# A minibinder for an anaphase-promoting complex subunit 4-like WD40 domain-containing protein

Target sequence: MAWDPTLRLMAIGTSSGAIKVFGRPGVEFYGQHQNNEYAVTKLVFLPNQGRIVSLCADNSLHLWEINEKDGVTVMEEVKAQSLEGKLKKISAICLESSGEHLLLGTEGGNIYLLNLKTFEMSETIIYVDVVMQNIPEDYKKIPGAVEAIAEQPGDPDKILIGYNRGLMVLWNRKKPGADQVCSEIILALNA

Starting binder: SNLRSLKSKVKVFLEVFGPDDNFTEGDVETFKRFLRFLKDDLGIEVNVDIDEITLEDLKELKREL

Structure prediction before any mutation:
């Protein structure tokens, strides 16, 4: 489920690959992914844009737009990325506060970036091996899948990465065009 | 739990569509369609008579949040 409180929209994805959007009275949309065998597993609104990104169970990403067509407002799928066989299964998503990228955490522990202007994968990757090099020896276990990603409030250069085996890492993302390494705070949670 | 899932979805609805507590009869009809969708399409247990939900019921739900 996802929402945009500025546009007063709420979206729900189904196990049959549908998206239902509720809005103000008389405003509702329905969209069906072309391959309806795959559940909608994640949704995110791009704030105040009338745009939605969906993730399906086949590791595909879809861009939806709410546009006016012949005096009627409609919701249409406008772009897609099929990542099956290219990436490990996407297990977490996080929208950058800048609106430039969608962060994609995978079951392999890496974090990839989707450029939202082009809807193409960026070359920048946050490798789990690089993250793990900065962790105290006591926590150097296989971290598992990326379960959650969140930006630090007030500092978008820092992201909190939650791994499904309980490790949490606060990662510093400087972007001068090179790999970035976080050294500030490492948290481990016993789940 | 299914109860925790329903409560979280209803909370989001009320925050998105009633930020100022100024609900209309149109908002009540949208809420009914929303609950029917949760029940029929998502299989969420909804233990209220959806057709009998009133504007006052919607205002009371918002006030309790």
């Amino acid at each position: 489920m996802a929402w945009d409180p500025t546009l007063r929209l709420m979206a729900i994805g189904t196990s049959s690959g549908a998206i239902k959007v509720f809005g103000r009275p008389g405003v509702e949309f329905y969209g069906q992914h072309q391959n309806n065998e795959y559940a909608v597993t994640k949704l995110v609104f791009l704030p105040n844009q009338g745009r939605i990104v969906s993730l399906c169970a086949d590791n595909s990403l879809h861009l939806w737009e709410i546009n006016e067509k012949d005096g009627v407002t409609v919701m249409e799928e406008v772009k897609a990325q099929s990542l099956e066989g290219k990436l490990k299964k996407i297990s977490a998503i996080c929208l950058e506060s800048s609106g430039e990228h969608l962060l994609l955490g995978t079951e392999g522990g890496n974090i990839y970036l989707l450029n939202l202007k082009t809807f193409e994968m960026s070359e920048t990757i946050i490798y789990v091996d690089v993250v793990m090099q900065n962790i105290p020896e006591d926590y150097k276990k296989i971290p598992g899948a990326v379960e959650a990603i969140a930006e630090q409030p007030g500092d978008p250069d820092k992201i909190l990465i939650g791994y499904n085996r309980g490790l949490m890492v606060l990662w510093n993302r400087k972007k001068p065009g090179a790999d970035q390494v976080c050294s500030e705070i490492i948290l481990a949670l016993n789940a | 739990s299914n109860l925790r899932s329903l409560k979280s979805k209803v909370k989001v609805f009320l925050e998105v569509f009633g930020p100022d507590d100024n609900f209309t009869e149109g908002d009540v009809e949208t809420f009914k369609r929303f609950l029917r969708f949760l029940k029929d399409d998502l299989g969420i247990e909804v233990n209220v008579d959806i057709d009998e939900i009133t504007l006052e019921d919607l205002k009371e739900l918002k006030r309790e949040l």

All structures here are modeled, so every effect on binding is a prediction rather than a measurement.

## F17L and F34L

If F17L and F34L are made, the binder is predicted to bind far worse. In the parent sequence, F17 in helix 1 lies against target R8, M10, F22 and G23, while F34 in helix 2 covers target M10, I12 and F22. With both rings replaced, no reliable complex emerges. Leucine is still hydrophobic, but may offer too little surface for this shared patch.

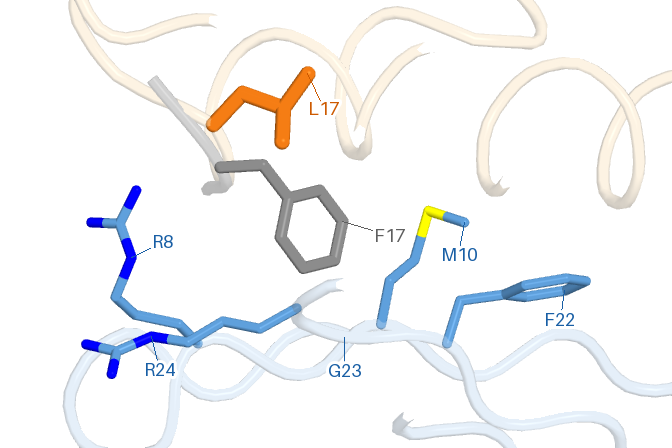
F17L beside target R8, M10, F22, G23 and R24, with the old side chain gray, the new one orange and target residues blue. Dashes in these pictures mark polar contacts in a single prediction; the discussion ignores those that don't recur across predictions.

## S8R and K39R

Here S8R and K39R raise predicted binding, and both are carried forward. Binder S8 in helix 1 has no lasting contact, whereas the longer arginine reaches target M1. Position 39 in helix 2 stays off the interface. The added packing is a plausible cause, though the mutations are not tested separately.

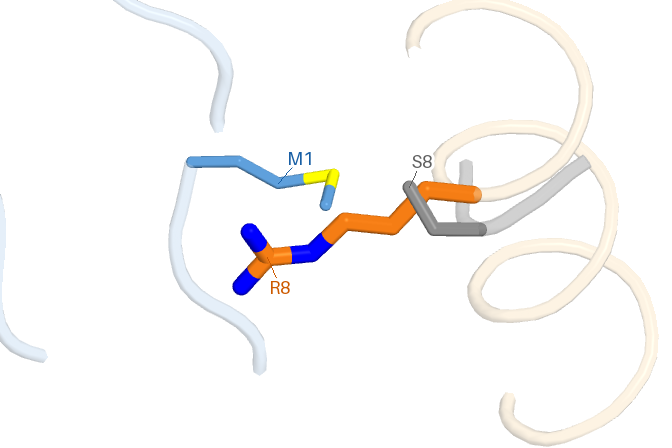
S8R beside target M1.

## K9F and D57E

The K9F/D57E variant is modeled as a much poorer binder than the parent sequence. Binder K9 in helix 1 rests on target M1, and D57 in helix 3 makes no persistent contact. The new design has no dependable placement, and the old contacts do not explain why.

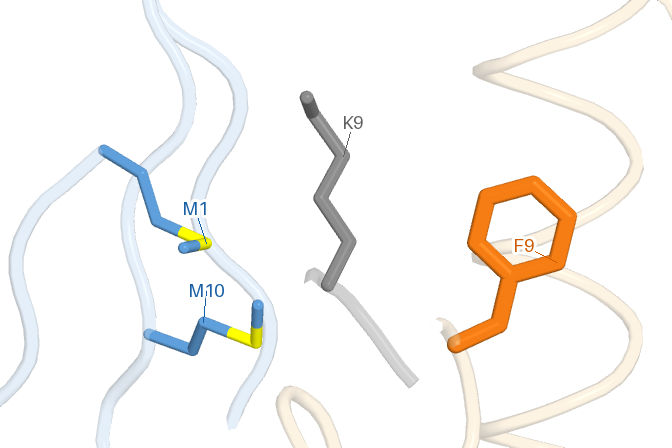
K9F, overlaid on the earlier design's pose, with target M1 and M10.

## F34I and F37W

The F34I/F37W variant is expected to bind far less tightly than the parent sequence. Binder F37 sits a helical turn from F34 and meets target I12, K20 and F22. The model cannot place the variant convincingly. Shrinking one side chain while enlarging its neighbor may spoil their joint fit around target I12 and F22.

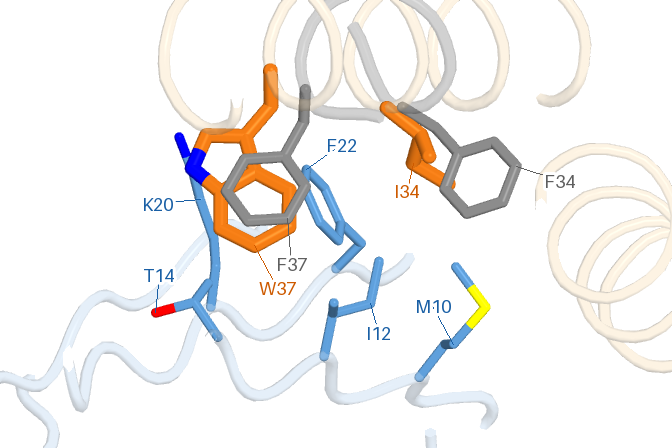
F37W and F34I with target M10, I12, T14, K20 and F22.

## K9F and D27E

With K9F and D27E, the binder is predicted to bind better, and this design becomes the parent sequence. Binder F9 keeps the contact with target M1 and adds I12, nonpolar partners that suit a phenyl ring. In helix 2, D27 only grazes target P25, while the longer E27 settles against it. Either gain could contribute. K9F also appeared in the weaker D57E design, so its effect cannot be read apart from its partner.

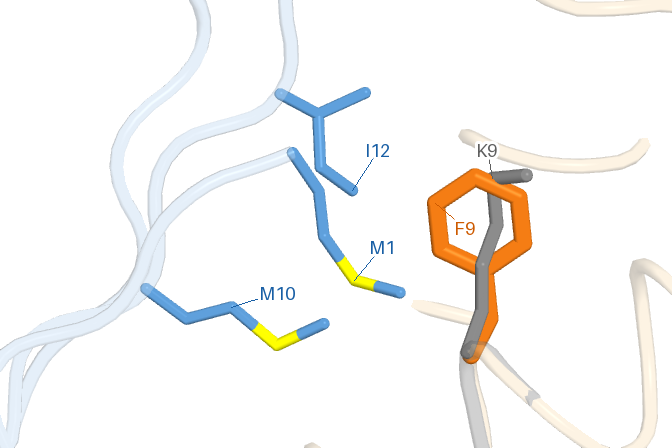
K9F with target M1, M10 and I12.

## F34A and F37Q

Here F34A and F37Q sharply lower predicted binding. The parent's rings together cover target M10, I12, K20 and F22, and the variant finds no well-defined position. Alanine removes most of one side chain and glutamine makes the other polar, probably leaving this largely hydrophobic surface poorly covered.

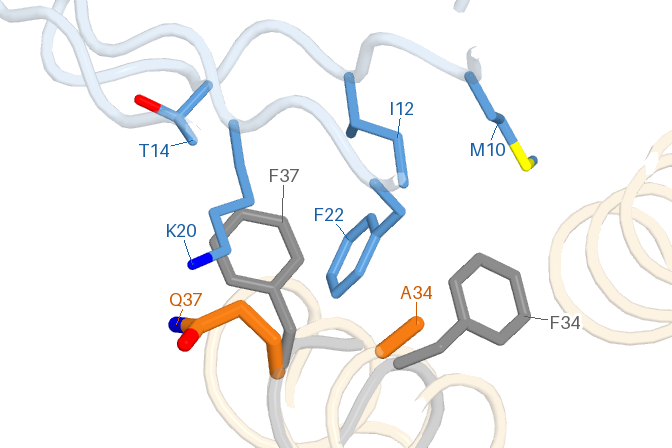
F37Q and F34A, overlaid on the earlier design's pose, with target M10, I12, T14, K20 and F22.

## V16L and F37W

Against this target, the V16L/F37W variant is a far worse predicted binder than the parent sequence. Binder V16 in helix 1 nestles against target W3 and R8, and F37 against I12, K20 and F22. No credible arrangement remains. Both mutations add bulk, so crowding is possible, although neither can be singled out.

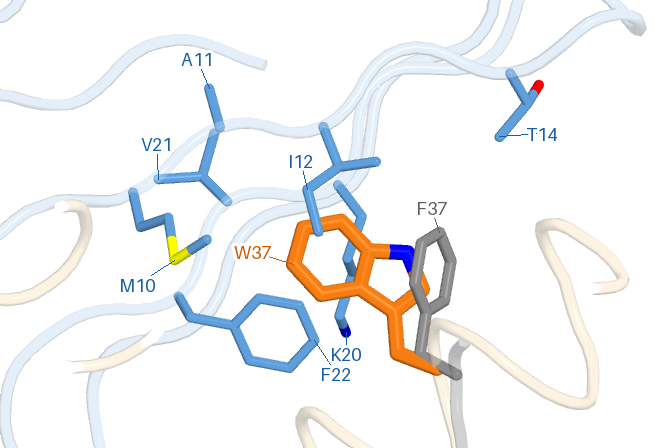
F37W, overlaid on the earlier design's pose, with target M10, A11, I12, T14, K20, V21 and F22.

## F13L and R33K

The F13L/R33K variant is computed to bind much less tightly than the parent sequence. Binder F13 in helix 1 touches target M10, and R33 in helix 2 forms a salt bridge with target E28. The variant's placement is uncertain. Lysine keeps the charge but lacks arginine's reach and forked hydrogen bonding, while leucine may weaken packing at M10 or within the binder.

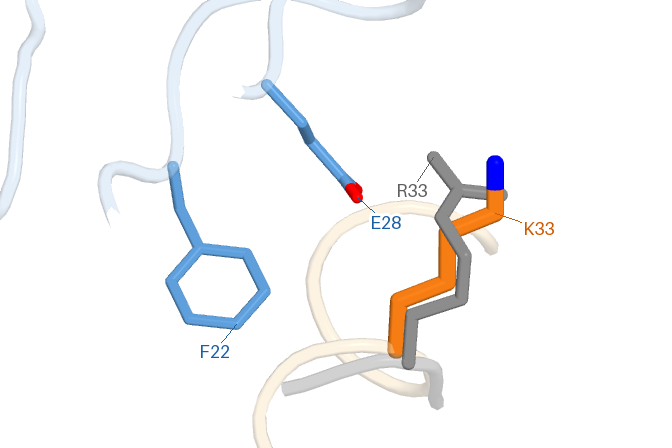
R33K, overlaid on the earlier design's pose, with target F22 and E28.

## E27D and F37Y

If E27D and F37Y are made, expected binding falls steeply, and no trustworthy complex forms. E27D restores the shorter acid that only brushed target P25. F37Y adds a hydroxyl to the ring beside target I12, K20 and F22. The starting binder docks with D27, so suspicion leans toward the tyrosine, whose hydroxyl may be hard to accommodate.

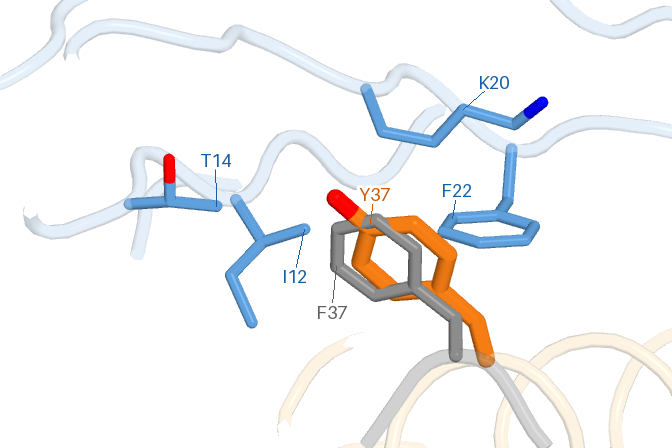
F37Y with target I12, T14, K20 and F22.

## P19Q and F37I

Here P19Q and F37I greatly reduce predicted binding, leaving the docking unresolved. Binder P19, in the loop after helix 1, leans on target R8, and glutamine could loosen that loop. Isoleucine at 37 stays nonpolar but lacks the flat face that phenylalanine presents to target I12, K20 and F22.

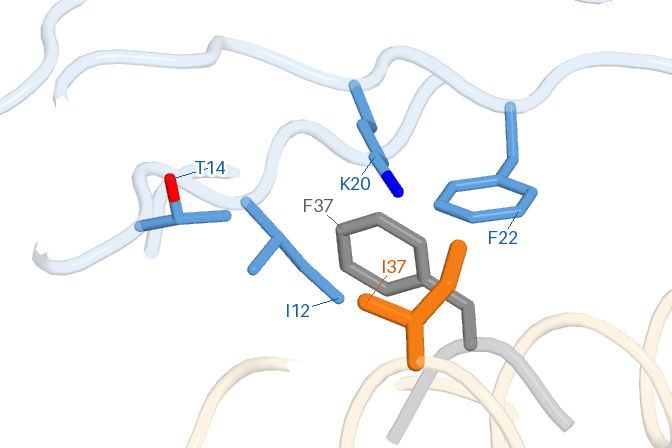
F37I with target I12, T14, K20 and F22.

## R33Q and F34Y

The R33Q/F34Y variant is modeled as a far weaker binder than the parent sequence, with no clear docking site. Neutral glutamine cannot keep the salt bridge to target E28. Tyrosine brings a hydroxyl toward the nonpolar target residues M10, I12 and F22. Either change could account for the loss.

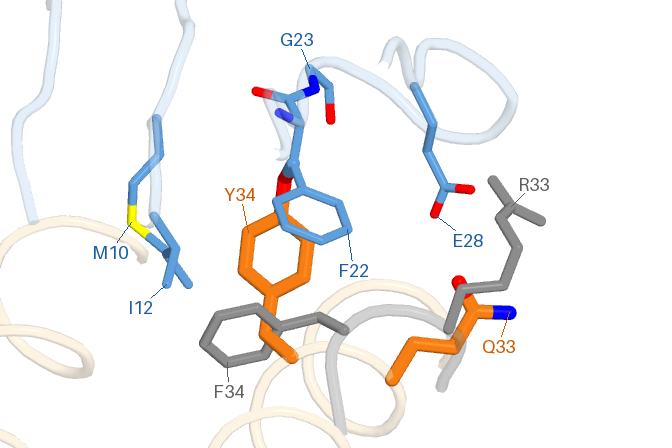
F34Y and R33Q with target M10, I12, F22, G23 and E28.

## G26Q and F34L

The G26Q/F34L variant is predicted to bind less tightly than the parent sequence. In helix 2, Q26 rests on target P25, which glycine scarcely reached. L34 keeps target M10 and F22 but loses I12.

Elsewhere, binder F9 gains target M10 and binder T30 gains target F22, while binder F13, P19 and E27 lose their respective contacts with M10, R8 and P25. The interface appears to resettle without fully compensating for the smaller side chain.

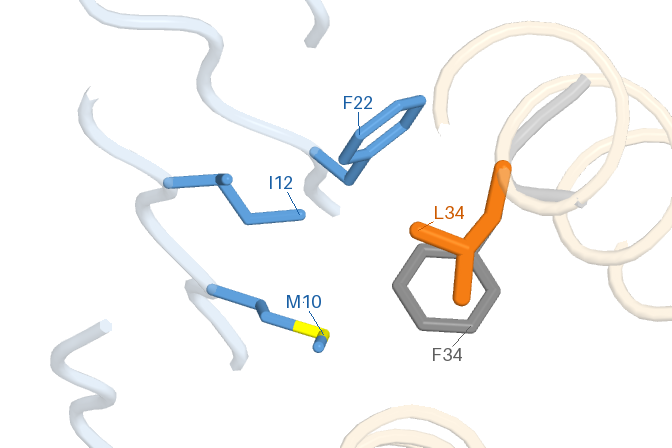
F34L with target M10, I12 and F22.

## F9Y and P19M

With F9Y and P19M, the binder is expected to bind far worse, and the model settles on no reliable complex. The parent's F9 contacts target M1 and I12, and its P19 contacts target R8. A hydroxyl may suit that nonpolar pair poorly, and methionine, like glutamine earlier, gives up proline's backbone constraint.

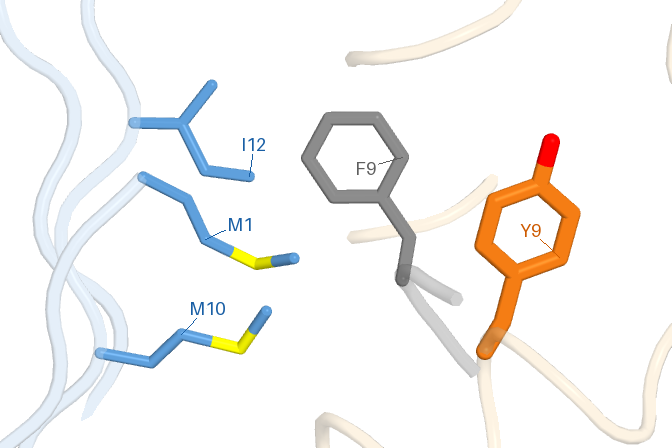
F9Y, overlaid on the earlier design's pose, with target M1, M10 and I12.

## S5E and K62Y

Here S5E and K62Y improve predicted binding, and both enter the parent sequence. Neither position 5 in helix 1 nor position 62 in helix 3 holds a contact with the target, before or after. However, binder loop residue D20 gains a salt bridge with target R8. The effect seems indirect, and the contacts do not reveal how it arises.

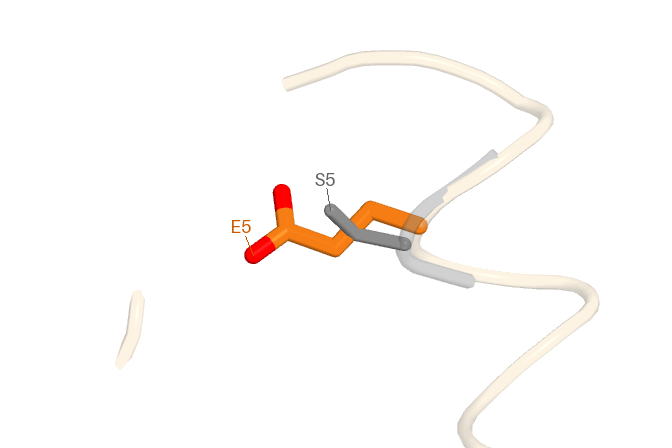
S5E, with no target residue near enough to be drawn.

## R8E and F34V

Against this target, the R8E/F34V variant is a much worse predicted binder than the parent sequence. Binder position 8 still touches target M1 despite its reversed charge. V34 retains only target F22, losing M10 and I12. Binder F9 picks up target M10, but F17 loses target F22 and L42 loses target I12. Valine appears too small to sustain the central packing, though the charge reversal may also matter.

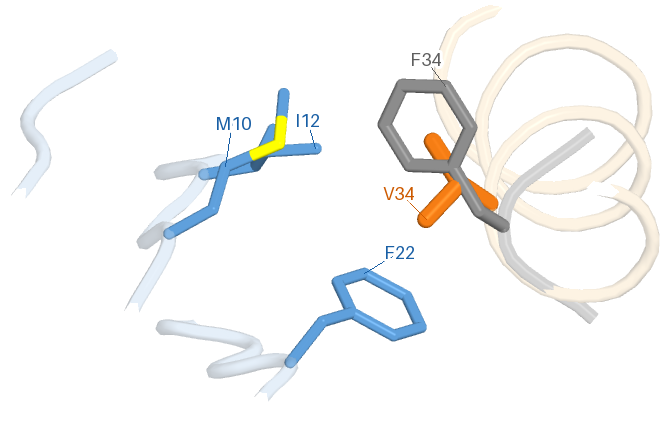
F34V with target M10, I12 and F22.

## V16I and F34H

The V16I/F34H variant is computed to bind far less tightly than the parent sequence, and cannot be positioned with confidence. Isoleucine adds bulk where valine meets target W3 and R8. Histidine keeps a ring at 34, but a smaller, polar one that probably matches target M10, I12 and F22 poorly.

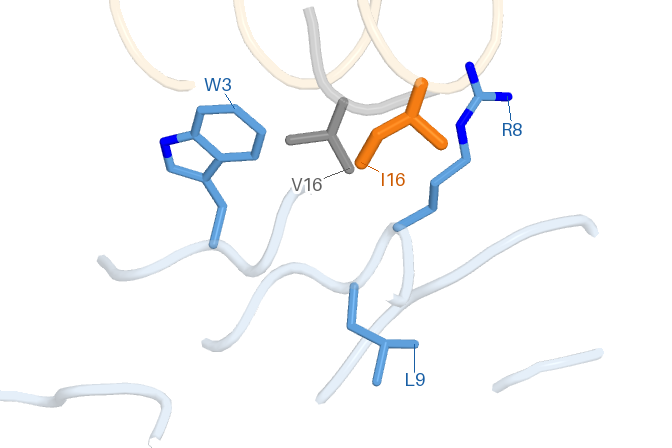
V16I with target W3, R8 and L9.

## What this target wants from a binder

The best design carries S5E, S8R, K9F, D27E, K39R and K62Y. It is predicted to bind far better than the starting binder, with a confidently modeled interface.

Final binder: SNLRELKRFVKVFLEVFGPDDNFTEGEVETFKRFLRFLRDDLGIEVNVDIDEITLEDLKELYREL

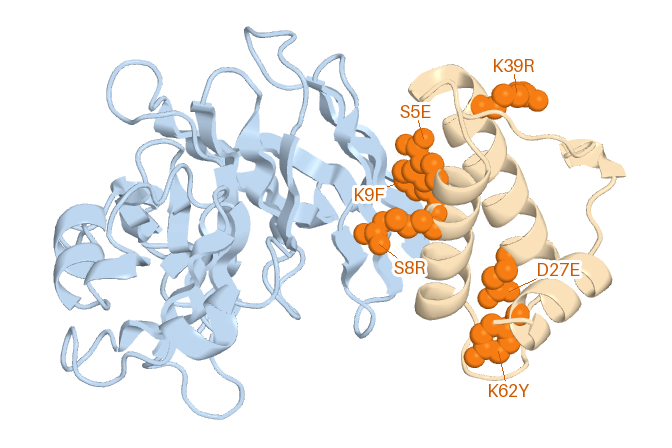
The final complex, with the target pale blue, the binder pale orange and side chains that differ from the start as orange spheres.

The predictions favor a hydrophobic center, with binder F17, F34 and F37 covering target strand residues M10, I12 and F22. Every design that replaces one of these rings fares worse, whether the substitute is smaller, larger or more polar, although each also carries another mutation.

Around that center, they favor nonpolar packing from binder F9 on target M1 and I12, V12 on M1, W3 and M10, compact V16 on W3 and R8, and L42 on I12 and T14. At the rim, long side chains at binder positions 8 and 27 reach target M1 and P25. Binder R33 pairs with target E28, while binder P19 and D20 meet target R8 through packing and charge, respectively.

The models argue against adding hydroxyls to the interface rings, enlarging V16, or replacing F13, P19 or R33. The predicted gains come from mutations at the rim or away from the interface, with the aromatic center left intact.